A tryptophan on the target's first helix marks this site, lying where a strand of the starting binder turns into a loop. The target is a PD-(D/E)XK nuclease family protein from Burkholderiales, and its partner is a 68-residue minibinder with one strand and two helices. All structures and binding outcomes here are computed predictions, and none has been measured.

Target sequence: MHAVDKTAVIAQLQAFFEWLQQRWPGSTIRVEVPVEANRPDGARLRGRIDMLLDTPDGWVLLDYKSHPGGSRHDDALAREHGPQLSAYARAIEQCTGRAVKERWLYLPVSGRALQLQSAA

Starting binder: MSKKIKIKVEDVGLKLKKSSEESLDSLLEKYKYAIRVLIENMLKSSDPDFLSPEVREALLEILDEIDQ

Here is the predicted structure of the unmutated complex.
């Protein structure tokens, strides 16, 4: 039934944006933020950040993946996509002079959010 | 080279209180462009195991409402 599926999608959208406001109150949402930087090995980094939150304490970087997810995939997704997110974070820090305090992969199909944590 | 990244997982979906009273219009008032970008990213998947045809159609309907 189209109405039932649309209601479920709206509920997931509401849950995601409520989560953002609860987790980072007062933040400003920026989307499709272009980034460009030179890598040390001479390669050019070019991309777009799906969502960048402007918070009082620094940037929060989120990237969407349509992978349906499941807890058994969390480590592989973080390993596959984490380096690109870290490169984007470094580029944003260089361009703005503000720290990226948090980096996230959001999986909207499953409603899971994976925070990439420092290994140090 | 180790690529071991520590992660912390949060369940965004069913952990928040939902209200059937919140409308798409209310949500769009605050987050219209961010919602559009999110939906467009979800629709880029061509794999039906990622999005059922029913969910895909619902996303397209919401996208149409955003454009009005």
């Amino acid at each position: 039934m189209h109405a039932v599926d649309k209601t479920a999608v709206i509920a997931q959208l509401q849950a995601f944006f409520e989560w953002l406001q609860q987790r980072w109150p007062g933040s400003t949402i920026r989307v499709e933020v272009p980034v460009e930087a030179n890598r040390p090995d001479g390669a050019r980094l070019r991309g777009r950040i799906d969502m960048l939150l402007d918070t009082p304490d620094g940037w929060v970087l989120l990237d969407y993946k349509s992978h349906p997810g499941g807890s058994r995939h969390d480590d592989a997704l973080a390993r596959e996509h984490g380096p690109q997110l870290s490169a984007y974070a470094r580029a944003i820090e260089q361009c703005t002079g503000r720290a990226v305090k948090e980096r996230w992969l959001y999986l909207p199909v499953s409603g899971r959010a994976l925070q990439l944590q420092s290994a140090a | 080279m180790s690529k071991k990244i520590k992660i912390k997982v949060e369940d965004v979906g069913l952990k928040l209180k939902k209200s059937s009273e919140e409308s798409l219009d209310s949500l769009l008032e605050k987050y219209k462009y961010a919602i559009r970008v999110l939906i467009e990213n979800m629709l880029k998947s061509s794999d039906p195991d990622f999005l059922s045809p029913e969910v895909r159609e619902a996303l397209l309907e919401i996208l149409d409402e955003i454009d009005q």

Each trial mutates the reference, meaning the best binder so far, and is compared with it. Target residues are labelled as such; all others are the binder's.

## Trial 1: S19D+L59F

Loop residue S19 has no stable contact, and L59 in helix 2 grazes target V9. The modelled interface deteriorates, and the starting design remains the reference. The variant cannot be placed reliably, so contacts offer no explanation.

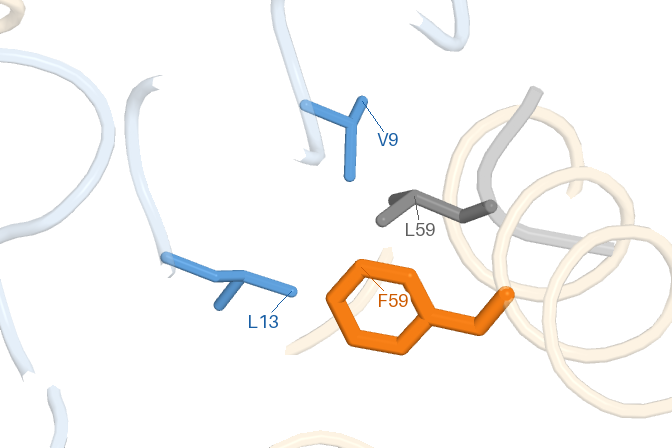
L59F beside target V9 and L13, with the old side chain gray, the new one orange and target residues blue. Only one of the repeated predictions is pictured each time, with dashes for its possible hydrogen bonds; some don't hold up in repeat predictions, and the text doesn't count them.

## Trial 2: K6D+K8G

K6, just before the strand, and K8, within it, form backbone hydrogen bonds with target Q117 and Q115. Predicted binding is about level, and the reference stays. Both bonds survive, probably because they need no particular side chain.

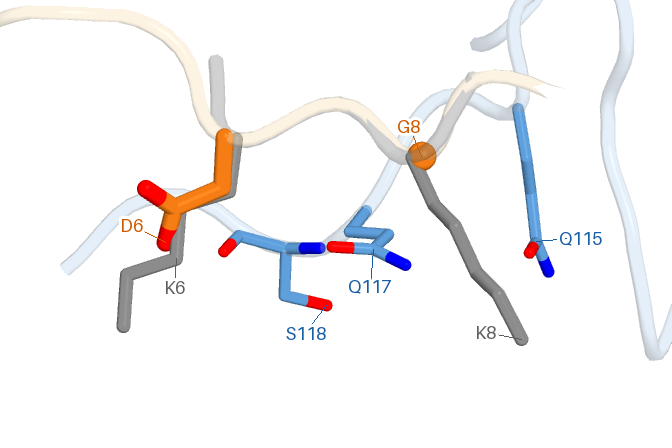
K6D and K8G with target Q115, Q117 and S118.

## Trial 3: L59A+E61S+E65R

In helix 2, L59 grazes target V9, E61 brushes target H2 and K6, and E65 forms a salt bridge with that lysine. The variant performs similarly in silico and is set aside. The bridge disappears, but S61 hydrogen-bonds to target K6, possibly compensating.

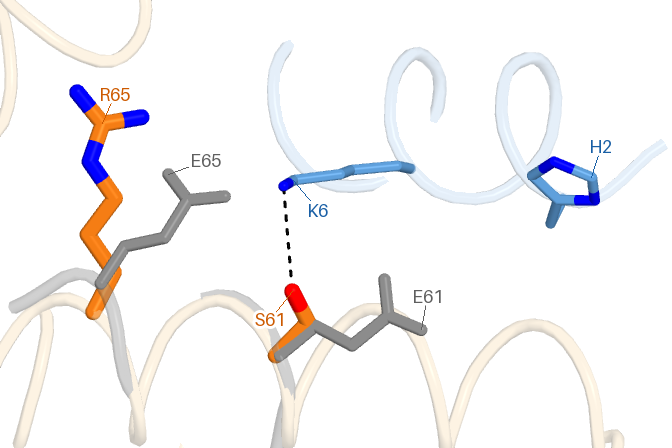
E61S and E65R with target H2 and K6.

## Trial 4: K15Y+I35L

Loop residue K15 has no lasting partner, while I35 in helix 1 rests on target L13 and F17. The modelled interface improves, and both mutations enter the reference. Y15 lies against target E18, W19 and Q22, while L35 keeps the same partners. The added aromatic surface is the likelier cause, though the pair is not separated here.

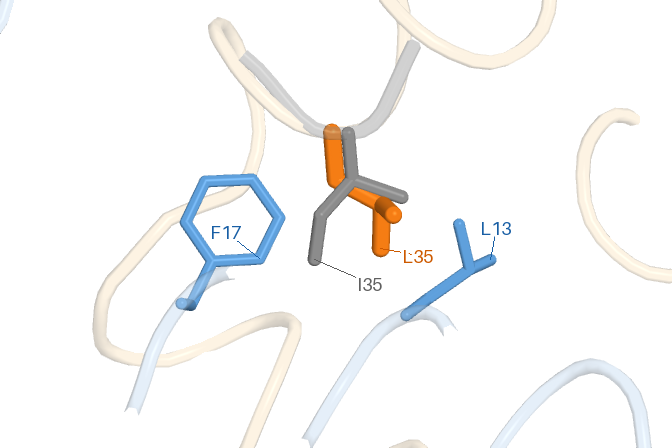
I35L with target L13 and F17.

## Trial 5: I7D+A34P

Strand residue I7 contacts target D74, and A34 in helix 1 meets target F17. Predicted binding hardly moves, so neither mutation is kept. D7 only skims the target, whereas P34 reaches target F17, I29 and V31. Lost and added packing may cancel.

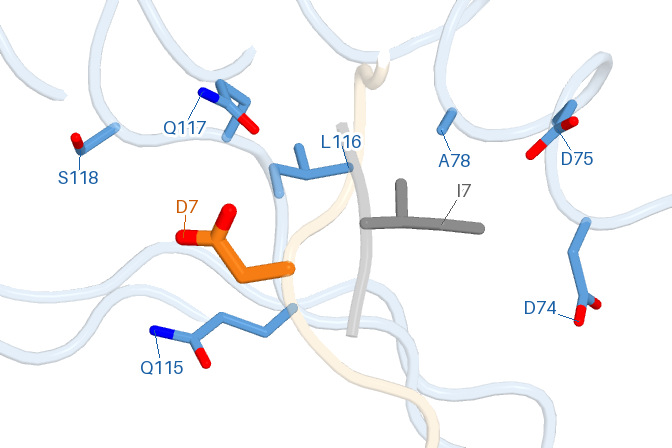
I7D with target D74, D75, A78 and Q115 to S118.

## Trial 6: N41Y+E61P

N41 in helix 1 hydrogen-bonds to target E32 and D50 and leans on target Y64; E61 brushes target K6. A large predicted loss leaves the reference unchanged. The binder shifts, and neither new residue holds a contact. Tyrosine may fit poorly, or proline may disrupt helix 2.

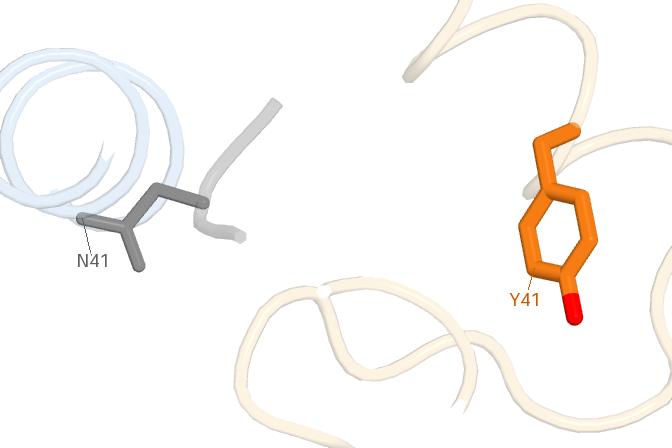
N41Y, with the old binder overlaid on the new pose and no target residue near enough to draw.

## Trial 7: V12I+L35G+F50E

Loop residue V12 nestles among target A15, F16, W19, Y106 and G111. L35 contacts target L13 and F17, and loop residue F50 covers target S66, H67 and P68. The variant is a far poorer predicted binder and is dropped. I12 stays packed but loses target Y106, while G35 and E50 make only glancing contact. Stripping two hydrophobic patches plausibly explains much of this.

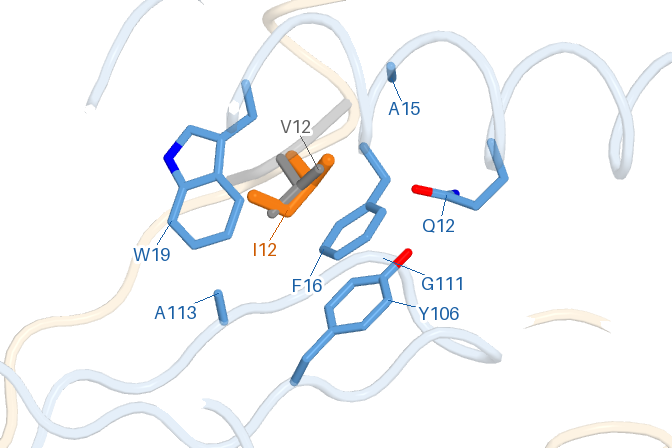
V12I among target A15, F16, W19, Y106, G111 and A113.

## Trial 8: K6R+E10K

K6 pairs with the backbone of target Q117. Strand residue E10 hydrogen-bonds to target W19, forms a salt bridge with target R23 and contacts target W104 and A113. The variant underperforms in silico and is discarded. Backbone pairing persists, but K10 loses both side-chain bonds, suggesting that a positive charge is ill suited beside target R23.

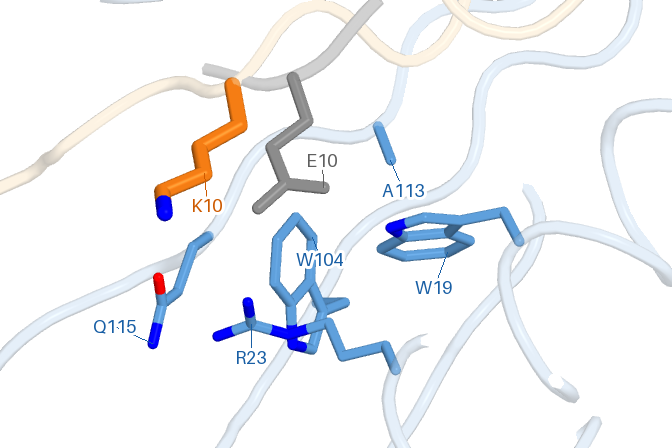
E10K with target W19, R23, W104, A113 and Q115.

## Trial 9: Y31V+F50H

Y31 in helix 1 lies against target F17, Q21 and I29, and F50 covers target S66 to P68. By the model, the variant is far less likely to bind, so the reference holds. No dependable placement emerges. Valine's shorter reach and histidine's greater polarity could each weaken a packed patch.

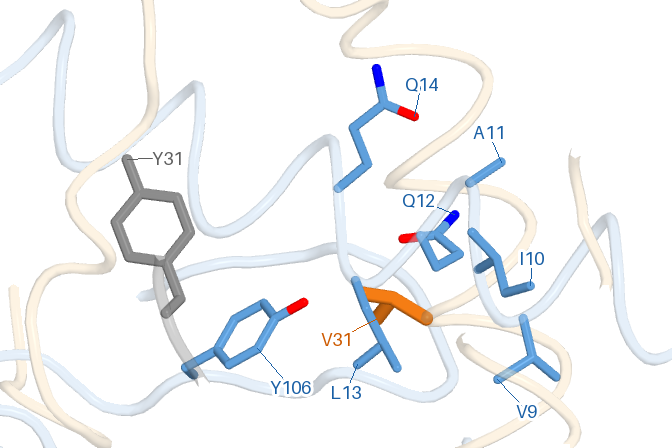
Y31V, overlaid on the earlier design's pose, with target V9 to Q14 and Y106.

## Trial 10: K8A+L16V

K8 bonds to the backbone of target Q115 and sits near the similarly charged target R23. Loop residue L16 touches target A11 and A15. The prediction is essentially unchanged, as is the reference. A8 keeps the backbone bond, and V16 retains only target A15. As in trial 2, removing the lysine brings no evident benefit.

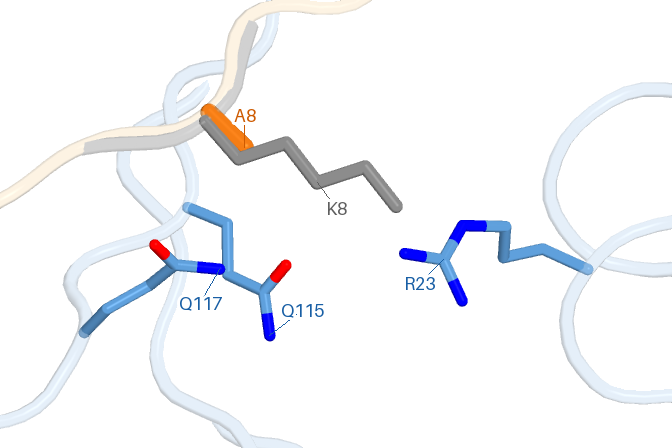
K8A with target R23, Q115 and Q117.

## Trial 11: S2Q+V12N

Near the binder's N-terminus, S2 grazes target R79, while V12 fills the pocket around target F16, W19 and Y106. The modelled interface deteriorates sharply, and both mutations are rejected. The variant has no reliable pose. Placing a polar amide in an aromatic pocket is the more plausible cause.

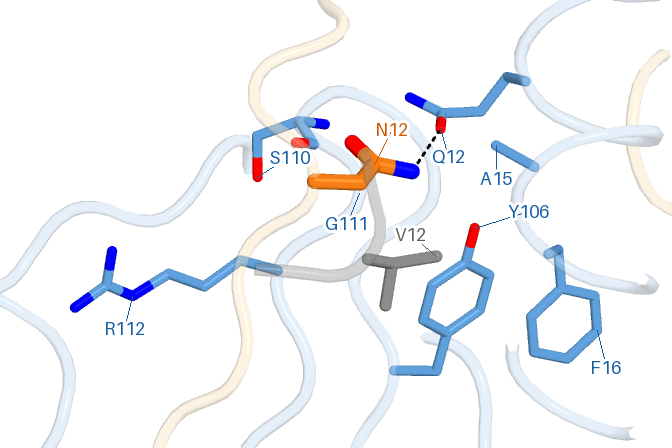
V12N with target Q12, A15, F16, Y106 and S110 to R112.

## Trial 12: Y15E+S45L

Y15 rests on target E18, W19 and Q22, and S45 in helix 1 brushes target S66. The result is a predicted loss, and the reference stands. L45 now packs against target S66, but E15 holds no contact. Glutamate lacks the ring's broad surface and may be repelled by target E18.

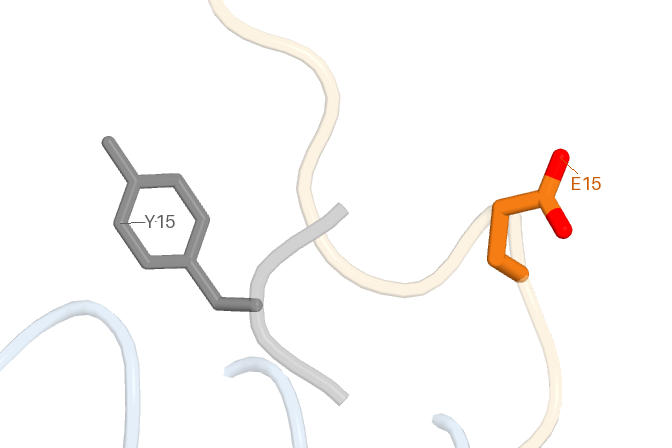
Y15E, with the old binder overlaid on the new pose and no target residue within drawing range.

## Trial 13: G13L+A34P+F50Y

Loop residue G13 lightly touches target G111, A34 meets target F17, and F50 covers target S66 to P68. This variant outperforms the reference in silico and replaces it. L13 packs against target Q12 and G111, P34 adds target I29 and V31, and Y50 keeps the same loop partners. A34P brought no net gain in trial 5, so the leucine's packing may contribute, but no mutation is isolated.

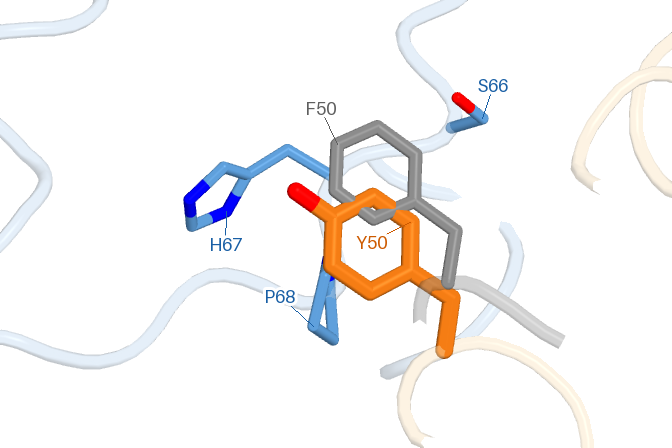
F50Y with target S66, H67 and P68.

## Trial 14: K3P+N41L

K3 in the N-terminal loop grazes target A119, and N41 leans on target Y64. The variant is a poorer predicted binder and is not kept. L41 contacts target D50 and Y64, while neighbouring L38 loses target Y64 and P108. A branched hydrophobic group beside the aspartate may disturb local packing, although proline could also contribute.

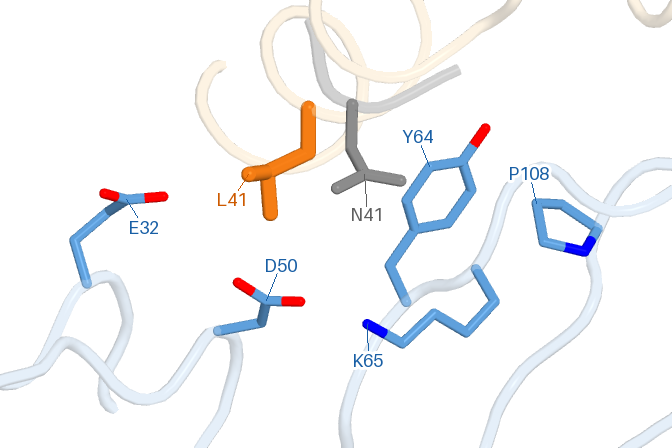
N41L with target E32, D50, Y64, K65 and P108.

## Trial 15: I7T+P34L+S45G

I7 contacts target D74 and L116, P34 sits against target F17, I29 and V31, and S45 brushes target S66. The predicted loss is large, and the reference stays. T7 makes only light contact, G45 has no stable partner, and L34 keeps proline's partners. Since position 7 tolerated aspartate, crowding by leucine or loosening of helix 1 by glycine seems more likely.

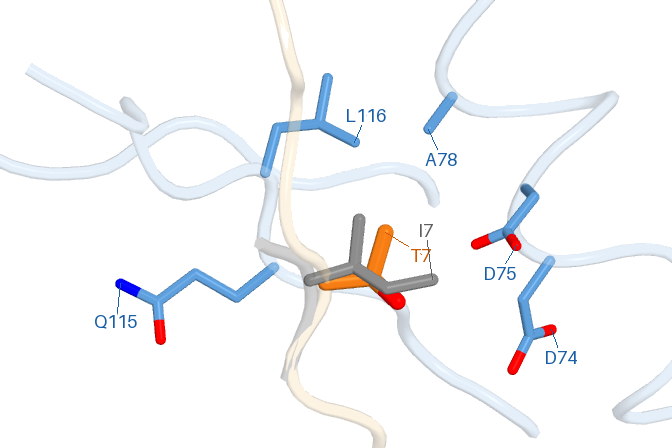
I7T with target D74, D75, A78, Q115 and L116.

## Trial 16: L16M+N41F

L16 touches target A11 and A15, and N41 rests on target Y64. By the model, this variant is more likely to bind, and it becomes the reference. M16 contacts target A11 and Q12, while F41 spans target Y64, K65, S66 and P108. A flat ring without a hydroxyl may fit better than leucine or tyrosine. However, both of those arrived with a proline elsewhere, and M16 may share the credit here.

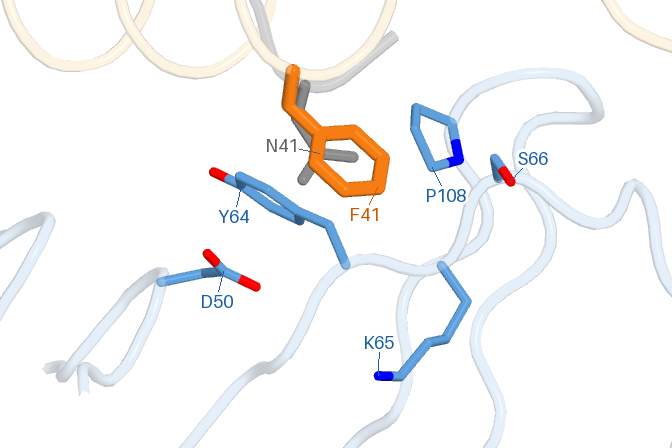
N41F with target D50, Y64, K65, S66 and P108.

## Trial 17: P34R+Y50V

P34 occupies the patch of target F17, I29 and V31, and Y50 lies over target S66 to P68. The variant underperforms severely in silico and is dropped. Its position on the target is uncertain. Arginine probably brings too much bulk and charge to a nonpolar patch, and valine may cover too little of the loop.

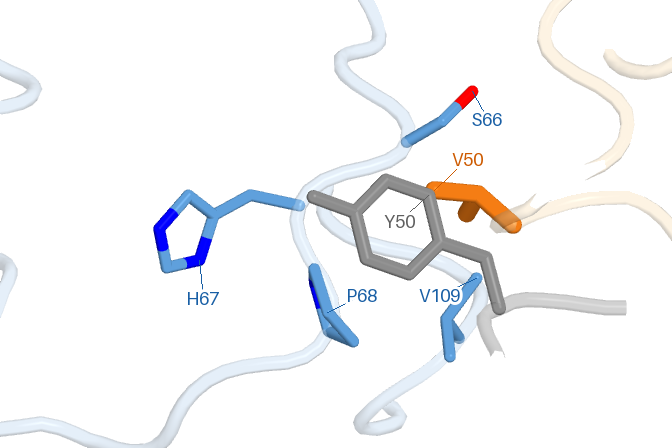
Y50V with target S66, H67, P68 and V109.

## Trial 18: S19A+S23T

S19 has no consistent partner, and S23, early in helix 1, grazes target Q14. A predicted gain carries both mutations into the reference. A19 meets target I10 and A11, T23 meets target I10 and Q14, and E21 gains a salt bridge with target K6. Slightly more nonpolar side chains appear to settle this corner against the target helix.

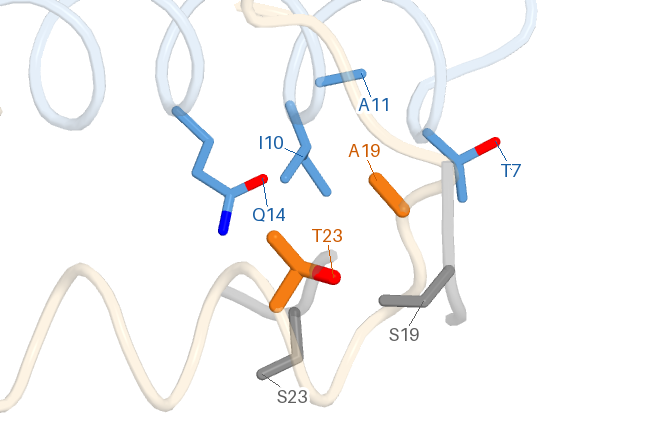
S19A and S23T with target T7, I10, A11 and Q14, the old binder overlaid on the new pose.

## Trial 19: V9T+I39V

Strand residue V9 contacts target R112 and L114, and I39 in helix 1 touches target L13. The modelled interface is about as good, and the reference is retained. T9 keeps target L114 and V39 keeps target L13, so these similar shapes apparently preserve enough packing.

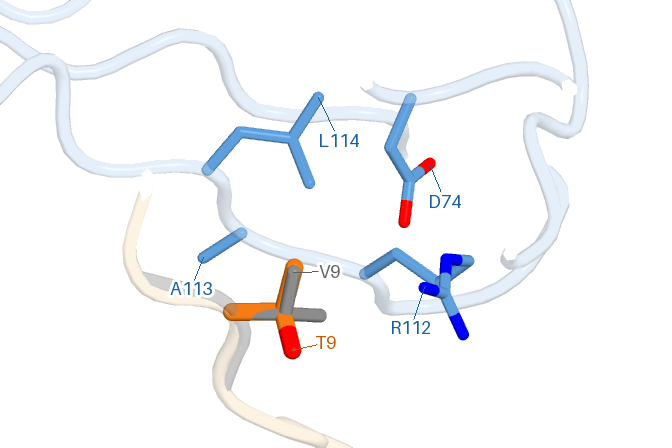
V9T with target D74, R112, A113 and L114.

## The final design

The best design comes from trial 18 and is a far better predicted binder than the start, with a confidently modelled interface. It carries G13L+K15Y+L16M+S19A+S23T+A34P+I35L+N41F+F50Y.

Final binder: MSKKIKIKVEDVLLYMKKASEETLDSLLEKYKYPLRVLIEFMLKSSDPDYLSPEVREALLEILDEIDQ

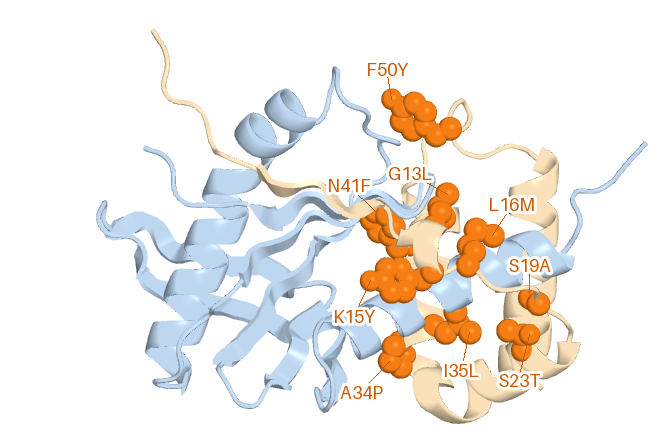
The final complex, with the target pale blue, the binder pale orange and side chains that differ from the start as orange spheres.

## What the predictions favor

Because mutations always came in groups, preferences at single positions are inferences. The predictions favor backbone pairing along target G111 to Q117, where binder positions 6 to 9 tolerate some variation. Beyond them, they favor glutamate at 10 for target W19 and R23, a compact hydrophobic valine at 12, and an aromatic ring at 15. Nonpolar surface at 13, 16, 19 and 23 extends the contact along the target's first helix.

In binder helix 1, tyrosine at 31, alanine or proline at 34 and an aliphatic residue at 35 surround target F17. L38 and F41 cover target Y64 and P108, and phenylalanine or tyrosine at loop position 50 suits target S66 to P68.

The predictions argue against a positive charge at 10, a polar residue at 12, an acid at 15, bulky side chains at 34, and leucine or tyrosine at 41. They also disfavor shrinking 31 or 35, or replacing the large ring at 50 with a smaller or charged side chain.